Interviewer: The target is an HTH marR-type domain-containing protein from Alphaproteobacteria.

Target sequence: MDQAPIIPLLEAIELFKCSTPMFQSKFDYAILVLVAGAERRSEDCTMTQIQRRLGVSYPTARRAIQRLVDVKIVKISSSQEDSRSTCLVFTENGRQKFGQFADQVSLEFTRLKPVLSA

Starting binder: SEEEKLQMILEKVAEVMREVRKFKKEHPNASEEELEEFLFKKGDEADDELMGDGVDEHLLGPLLYHLGYEIVLSEPN

In silico complex, binder last:
């Protein structure tokens, strides 16, 4: 299997990691994916959903979330369904940065897809 | 070696993409939440398997989630 098409995809990931120093673990990226999905569905991304999907303790989830809040890629907001509940949403800057990364990954993946089918 | 690492990553990506296409074909009425759960599970399994083989790529699981979701949205049934 030709390895050449995967190299640009892995390089894009490394550039994103270097440009976004809060990414210390897969939980950081996974949280952003969850936030993006909830926004696409017009749903809340709650602390309980993050804990459930990641399979981690509350303190572990909270540390990862706090890192992302500290660098202002996401922020804590009130739940639309229950204003006493909190949820995680993108800041405008975070949405733009994650969206640019997601677009770049999608472009590189288009080049990789034919190799994967072979 | 670096070449072996890249080959294992590429093979895992290919494997997961085949499983995503199979899931889409077998579960055409899956809710978006069911799809997300499947994709996260496959991404986590891929990370665990690569780790057991000495390949530690922290973002592969979430990346596979992203790519799998694109396949579901963009490819015909």
């Amino acid at each position: 299997m030709d390895q050449a098409p995967i190299i640009p995809l892995l390089e894009a990931i490394e550039l994103f990691k270097c440009s976004t120093p809060m990414f210390q673990s897969k939980f950081d990226y996974a949280i952003l994916v969850l936030v993006a999905g909830a926004e696409r569905r017009s749903e809340d991304c709650t602390m309980t959903q993050i804990q459930r999907r990641l399979g981690v303790s509350y303190p572990t989830a909270r540390r990862a979330i706090q890192r992302l809040v500290d660098v202002k890629i996401v922020k804590i907001s009130s739940s639309q369904e229950d204003s006493r509940s909190t949820c995680l949403v993108f800041t405008e800057n975070g949405r733009q940065k994650f969206g640019q990364f997601a677009d770049q990954v999608s472009l590189e993946f288009t080049r990789l897809k034919p190799v994967l089918s072979a | 070696s670096e070449e072996e690492k890249l080959q294992m990553i590429l093979e895992k990506v290919a494997e997961v993409m085949r499983e995503v296409r199979k899931f889409k074909k077998e579960h055409p009425n899956a809710s978006e939440e069911e799809l997300e759960e499947f994709l996260f599970k496959k991404g986590d399994e891929a990370d665990d398997e690569l780790m057991g083989d000495g390949v530690d790529e922290h973002l592969l699981g979430p990346l596979l989630y992203h790519l799998g979701y694109e396949i579901v949205l963009s490819e015909p049934n």

Designer: All structures and effects on binding here are computed estimates, untested by experiment.

Interviewer: The first candidate is Q7G/E36Q/L63A. Binder Gln7 hydrogen-bonds to target Gln3, Glu36 forms salt bridges with target Arg40, Arg41 and Arg53, and Leu63 rests on target Leu9 and Ile13. Does it bind more or less avidly?

Designer: Less avidly, the prediction says, and no reliable pose emerges. Losing a hydrogen-bonding group, a charge and hydrophobic bulk could each hurt. The starting design remains our template, the best so far.

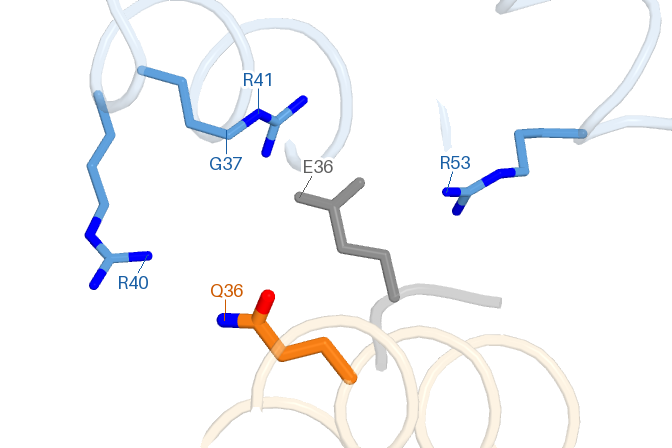
E36Q near target Arg40, Arg41 and Arg53, with the old side chain gray, the new one orange and target residues blue. Each close-up shows one of several predicted models, with close polar atoms joined by dashes; the text goes by what most predictions agree on, which may be fewer bonds.

Interviewer: Next is D44Q/P62H/L67M. Binder Asp44 pairs with target Lys26, Pro62 touches target Lys26 and Tyr29, and Leu67 meets target Phe109. Good or bad for binding?

Designer: Good: predicted affinity rises, and this becomes the template. Gln44 only grazes target Leu54, His62 lies against target Tyr29 and Ala30, and Met67 keeps the Phe109 contact. Histidine may suit helix 3 better than proline, which cannot donate a backbone hydrogen bond, but the substitutions share the credit.

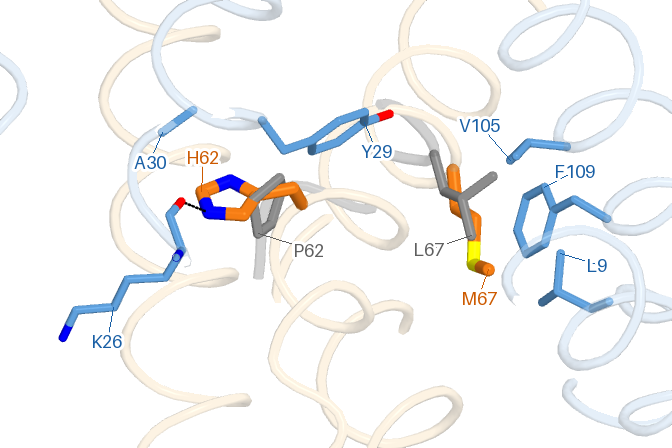
P62H and L67M with target Tyr29, Ala30 and Phe109.

Interviewer: In L59N/L63I, binder Leu59 starts against target Ile13, Lys17, Phe23 and Tyr29, and Leu63 against target Leu9, Ile13 and Val105. How does it fare?

Designer: About equally in the model, so the template stays. Asn59 hydrogen-bonds to the target backbone at Ser25 and Tyr29, while Ile63 touches target Ile13, Tyr29 and Phe101. The polar bonds may offset lost hydrophobic packing.

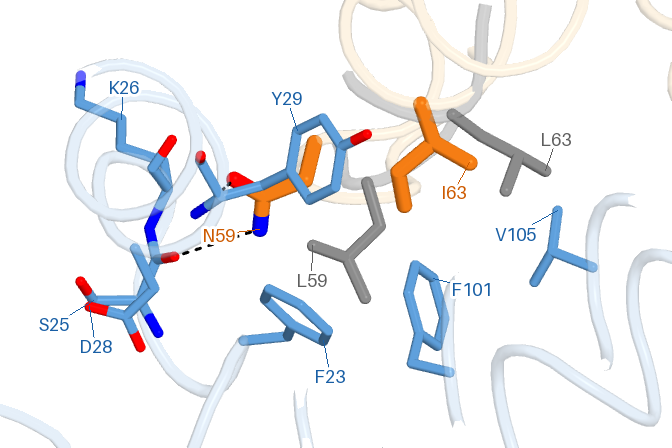
L59N and L63I with target Ser25, Tyr29 and Phe101.

Interviewer: L59R/I71L changes that same leucine, plus binder Ile71, which leans on target Phe109. Is it stickier?

Designer: No, it is predicted to be far less sticky, with no dependable pose. A bulky positive arginine probably sits poorly among hydrophobic residues and target Lys17, though Leu71 may contribute.

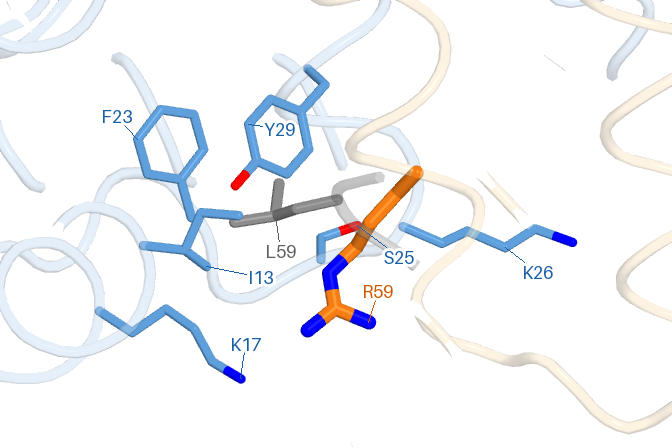
L59R with target Ile13, Lys17, Phe23 and Tyr29.

Interviewer: Take E33K/D47M/L63M. Binder Glu33 and Asp47 have no stable target partners, while Leu63 touches target Leu9, Ile13 and Val105. Which way does binding move, if at all?

Designer: Sharply downward in the prediction, so we keep the template. The complex is too uncertain to read, and the old contacts don't explain the drop or single out a substitution.

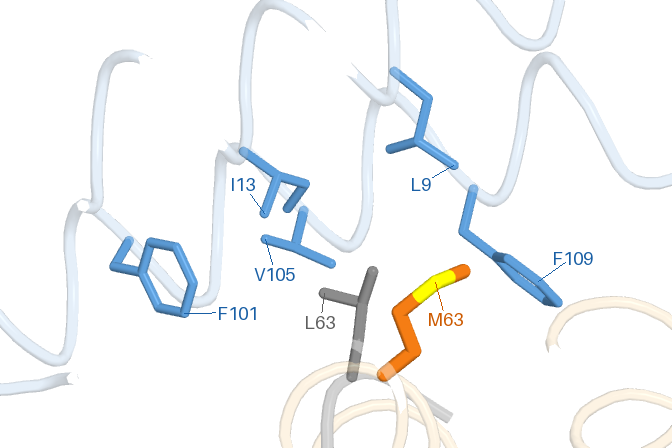
L63M with target Leu9, Ile13 and Val105.

Interviewer: With R21L/E36L/E70D, binder Arg21 begins by brushing target Lys113 and Ser117, Glu36 pairs with target Arg41, and Glu70 touches target Phe109. Does this weaken binding?

Designer: Yes, predicted binding falls a long way, leaving no credible pose. This is another setback that removes the charge at binder position 36, suggesting the target's arginines favor an acid there, although neither candidate isolates it.

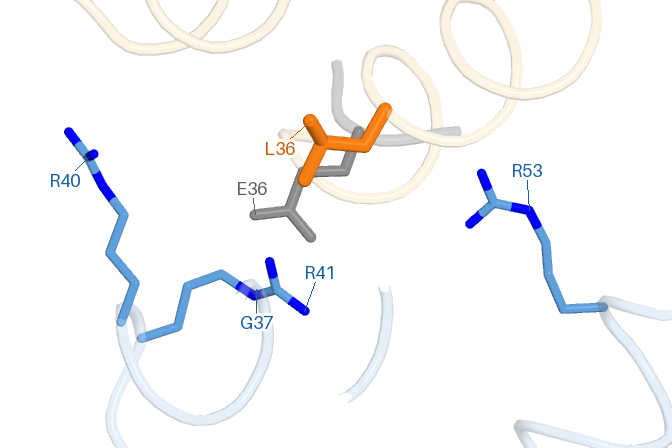
E36L with target Arg40, Arg41 and Arg53.

Interviewer: E3H/Q7L/L10Y alters helix 1. Binder Glu3 makes a backbone hydrogen bond with target Gln3, Gln7 also bonds to Gln3, and Leu10 nestles against target Met1, Gln3 and Ile6. More avid or less?

Designer: Less avid, the model suggests, and the placement is uncertain. Leucine cannot reproduce glutamine's side-chain hydrogen bond, and tyrosine may crowd the target's N-terminus. The template stands.

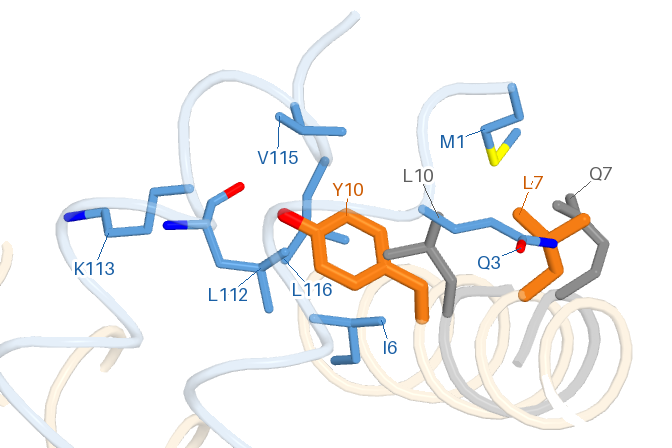
L10Y and Q7L laid onto the earlier pose, near target Met1, Gln3 and Ile6.

Interviewer: Now E33K/H58M/H62I. Binder Glu33 lacks a steady partner, His58 touches target Lys26, and His62 meets target Tyr29 and Ala30. Good move or bad?

Designer: Good, with a large predicted gain, making this the template. Lys33 forms a salt bridge with target Glu43, Met58 lies along the target's Phe23–Ser25 loop, and Ile62 packs against target Ile13, Tyr29 and Phe101. That hydrophobic patch plausibly prefers isoleucine to polar histidine. E33K also appeared in an earlier setback, so a group's result need not describe each member.

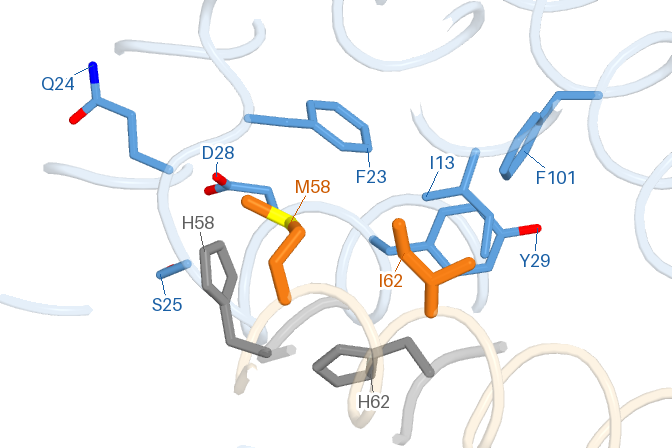
H62I and H58M with target Ile13, Phe23, Gln24, Ser25, Tyr29 and Phe101.

Interviewer: For G61S/L63M, binder Gly61 hardly reaches target Lys26 and Tyr29, and Leu63 now rests on target Phe109. How does it compare?

Designer: It fares better in the prediction and becomes the template. Ser61 hydrogen-bonds to the backbone of target Lys26, and Met63 reaches target Ile6 and Leu9. Serine's hydroxyl and methionine's flexible reach could both help. Since L63M was also in a losing candidate, its neighbors may matter.

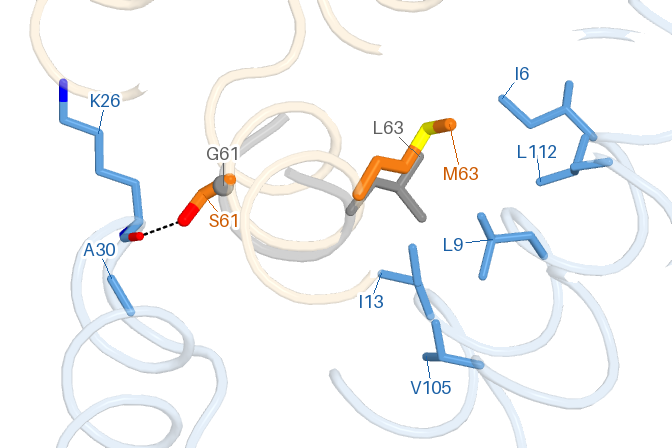
L63M and G61S with target Ile6, Leu9 and Lys26.

Interviewer: Consider L6N/Q7M/I62E. Binder Leu6 touches target Gln3 and Ile6, Gln7 touches target Met1 and bonds to Gln3, and Ile62 occupies the hydrophobic patch. Any stickier?

Designer: No, much less sticky as modeled, and the pose shifts. Met7 keeps its neighbors but loses the hydrogen bond, Asn6 makes only glancing contact, and Glu62 merely skims target Tyr29. Burying a charge in that patch is probably costly.

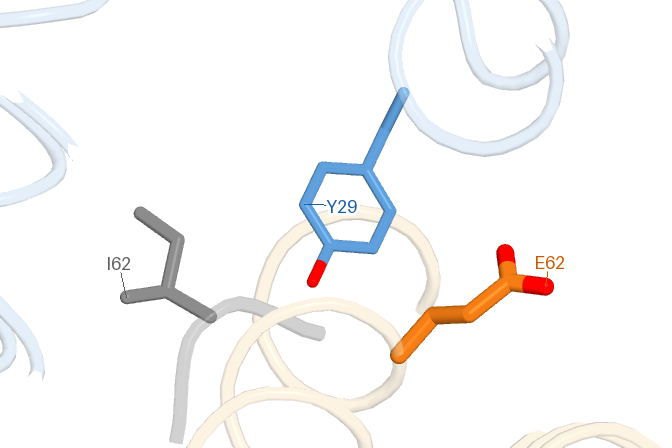
I62E near target Tyr29, with the old binder laid onto the new pose.

Interviewer: What about F40Q/M58H/S61V? Binder Phe40 covers target Ala30, Val33, Leu34 and Arg53, Met58 lines target Lys17 and the Phe23–Ser25 loop, and Ser61 bonds to the target's Lys26 backbone. Where does binding go?

Designer: Steeply down, by prediction. The binder moves, and Gln40 hydrogen-bonds to target Arg53, while His58 and Val61 make no lasting contact. That bond seems poor compensation for the ring's packing and the lost hold on the loop.

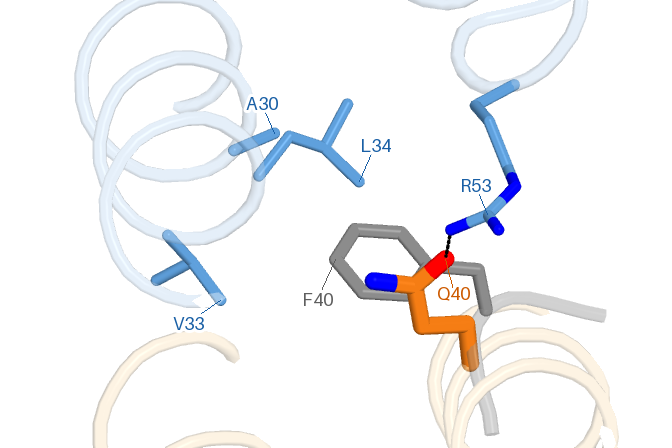
F40Q with target Ala30, Val33, Leu34 and Arg53.

Interviewer: K33G/F40M/Y69R replaces that phenylalanine too. Binder Lys33 pairs with target Glu43, and Tyr69 touches target Val33 and hydrogen-bonds to Arg41. Is binding weakened?

Designer: Yes, greatly, according to the model, and the pose changes. Met40 retains much of the hydrophobic contact, but Gly33 loses the salt bridge and Arg69 lands near target Arg40. Repulsion between those arginines is a plausible contributor.

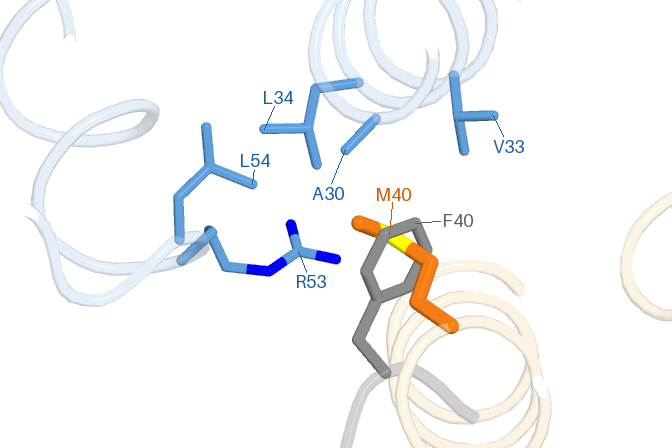
F40M with target Ala30, Val33, Leu34 and Arg53.

Interviewer: In E3R/E37D/I62P, binder Glu3 has its backbone bond with target Gln3, Glu37 rests against target Arg53, and Ile62 meets target Ile13, Tyr29 and Phe101. More or less avid?

Designer: Far less avid, the prediction indicates. In a shifted pose, Arg3 scarcely contacts target Gln3, though Asp37 gains a salt bridge with Arg53. Pro62 touches target Phe23, Tyr29 and Phe101 but loses Ile13. Restoring proline may compromise both the helix and its packing.

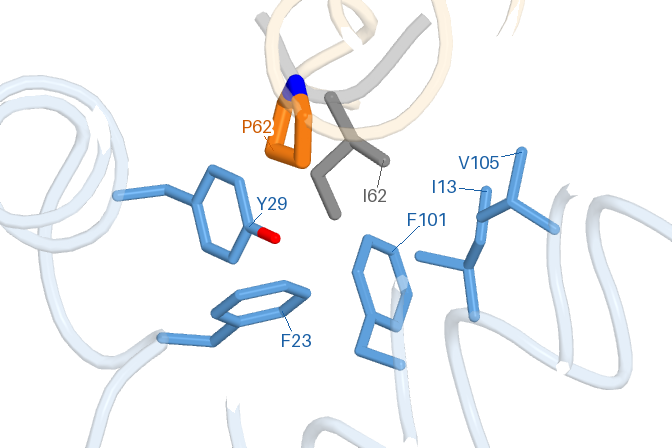
I62P with target Ile13, Phe23, Tyr29 and Phe101.

Interviewer: Then L6K/A14E/M17F. Binder Leu6 sits against target Gln3 and Ile6, while Ala14 and Met17 both touch target Leu116. Helpful or harmful?

Designer: Harmful, with a large predicted drop. The binder repositions: Lys6 meets target Ile7 and Leu10, Glu14 stays on Leu116, and Phe17 has no consistent partner. Charges likely suit this hydrophobic face of helix 1 poorly.

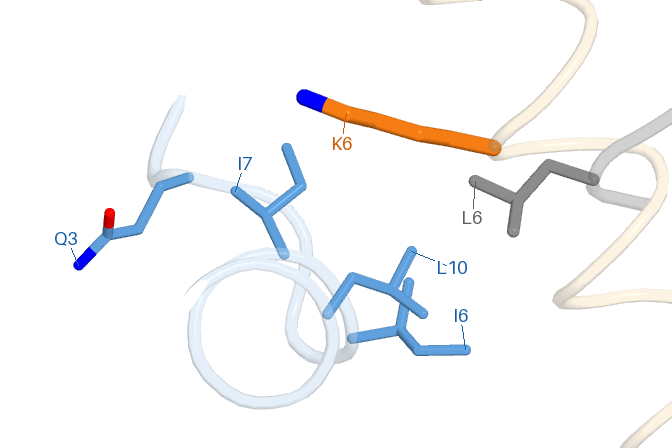
L6K with target Gln3, Ile6, Ile7 and Leu10.

Interviewer: For E11L/M58Q/M67Y, binder Glu11 just brushes target Met1, Met58 lines target Lys17 and the Phe23–Ser25 loop, and Met67 touches target Phe109 and Leu116. How does it fare?

Designer: About equally as computed, so the template is unchanged. Leu11 finds no steady partner, Gln58 hydrogen-bonds to the target backbone at Phe23 and Gln24, and Tyr67 keeps methionine's contacts. The loop seems to accept a long, flexible, uncharged side chain, whether polar or hydrophobic.

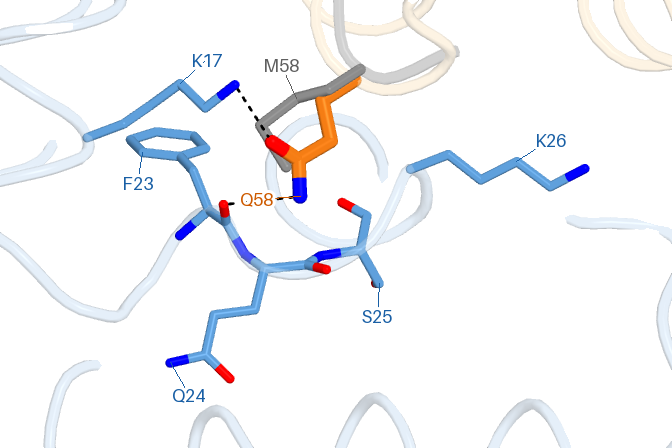
M58Q with target Lys17, Phe23, Gln24 and Ser25.

Interviewer: Q44D/M58H/I62S changes binder Met58 on that loop, Ile62 in the hydrophobic patch, and Gln44, which now bonds to the target backbone at Arg52 and Arg53 and touches Leu54 and Gly55. Is it stickier?

Designer: No, predicted binding is far weaker, without a trustworthy pose. Aspartate cannot donate glutamine's hydrogen bonds, histidine lost the loop earlier, and serine is probably too small and polar for the patch.

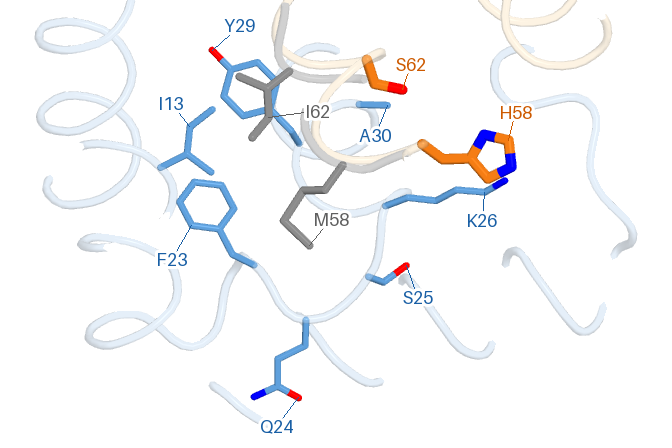
I62S and M58H laid onto the earlier pose, near target Ile13, Phe23, Ser25 and Tyr29.

Interviewer: And E37K/F40D/Q44D? Binder Glu37 touches target Arg53, Phe40 covers target Ala30, Val33, Leu34 and Arg53, and Gln44 holds the backbone at Arg52 and Arg53. Which direction does binding take?

Designer: Far downward in the prediction, again with no convincing pose. Lys37 could repel target Arg53, Asp40 would put charge against a hydrophobic surface, and Asp44 would likely forfeit the backbone bonds.

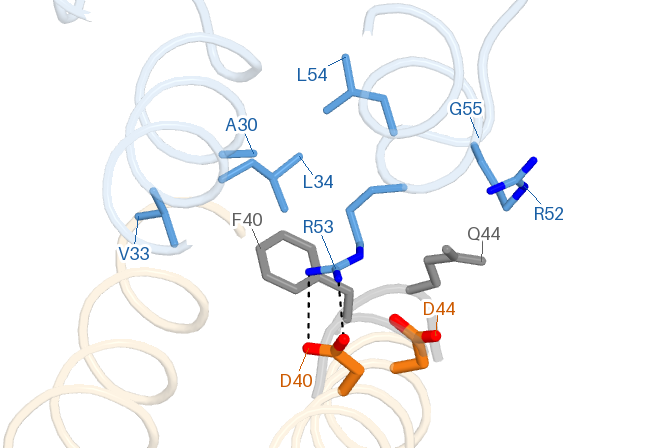
F40D and Q44D with target Ala30, Val33, Leu34, Arg52 and Arg53.

Interviewer: Which design comes out best overall?

Designer: The template formed by G61S/L63M. Relative to the start it carries E33K/D44Q/H58M/G61S/P62I/L63M/L67M, with far better predicted binding and a confidently modeled interface.

Final binder: SEEEKLQMILEKVAEVMREVRKFKKEHPNASEKELEEFLFKKGQEADDELMGDGVDEMLLSIMLYHMGYEIVLSEPN

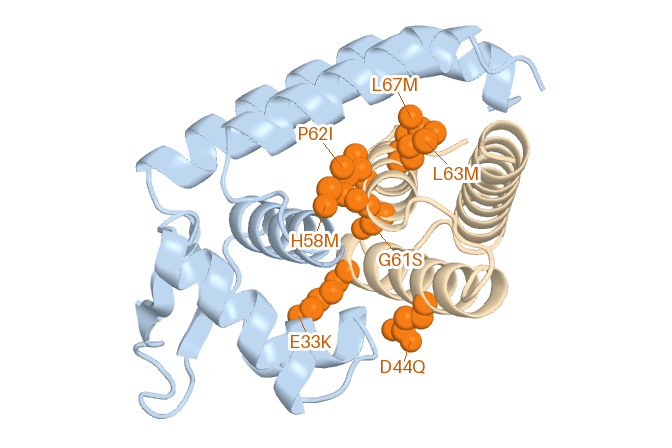
The whole final complex, with the target pale blue, the binder pale orange and side chains that differ from the start as orange spheres.

Interviewer: What does this target want from a binder?

Designer: The predictions favor hydrophobic packing bordered by matched polar groups, though every substitution was judged alongside others. On binder helix 3, Ile62 fits target Ile13, Tyr29 and Phe101, Met63 reaches Ile6 and Leu9, and methionine or tyrosine at 67 covers Phe109 and Leu116. Methionine or glutamine at 58 and serine at 61 hold the target's Phe23–Lys26 loop. The unchanged binder His66 hydrogen-bonds to target Tyr29 and Ser106.

On helix 2, they favor Phe40 against target Ala30, Val33 and Leu34, Gln44 for backbone hydrogen bonds, acids at 32 and 36 facing the target's arginines, and Lys33 opposite target Glu43. Helix 1 does best with Gln7 bonding to target Gln3 and nonpolar residues at 6, 10, 14 and 17.

They disfavor charged or small polar residues at binder positions 40 and 62, proline at 62, charges on helix 1's hydrophobic face, and positive side chains at 37, 59 or 69, beside the target's own positive charges.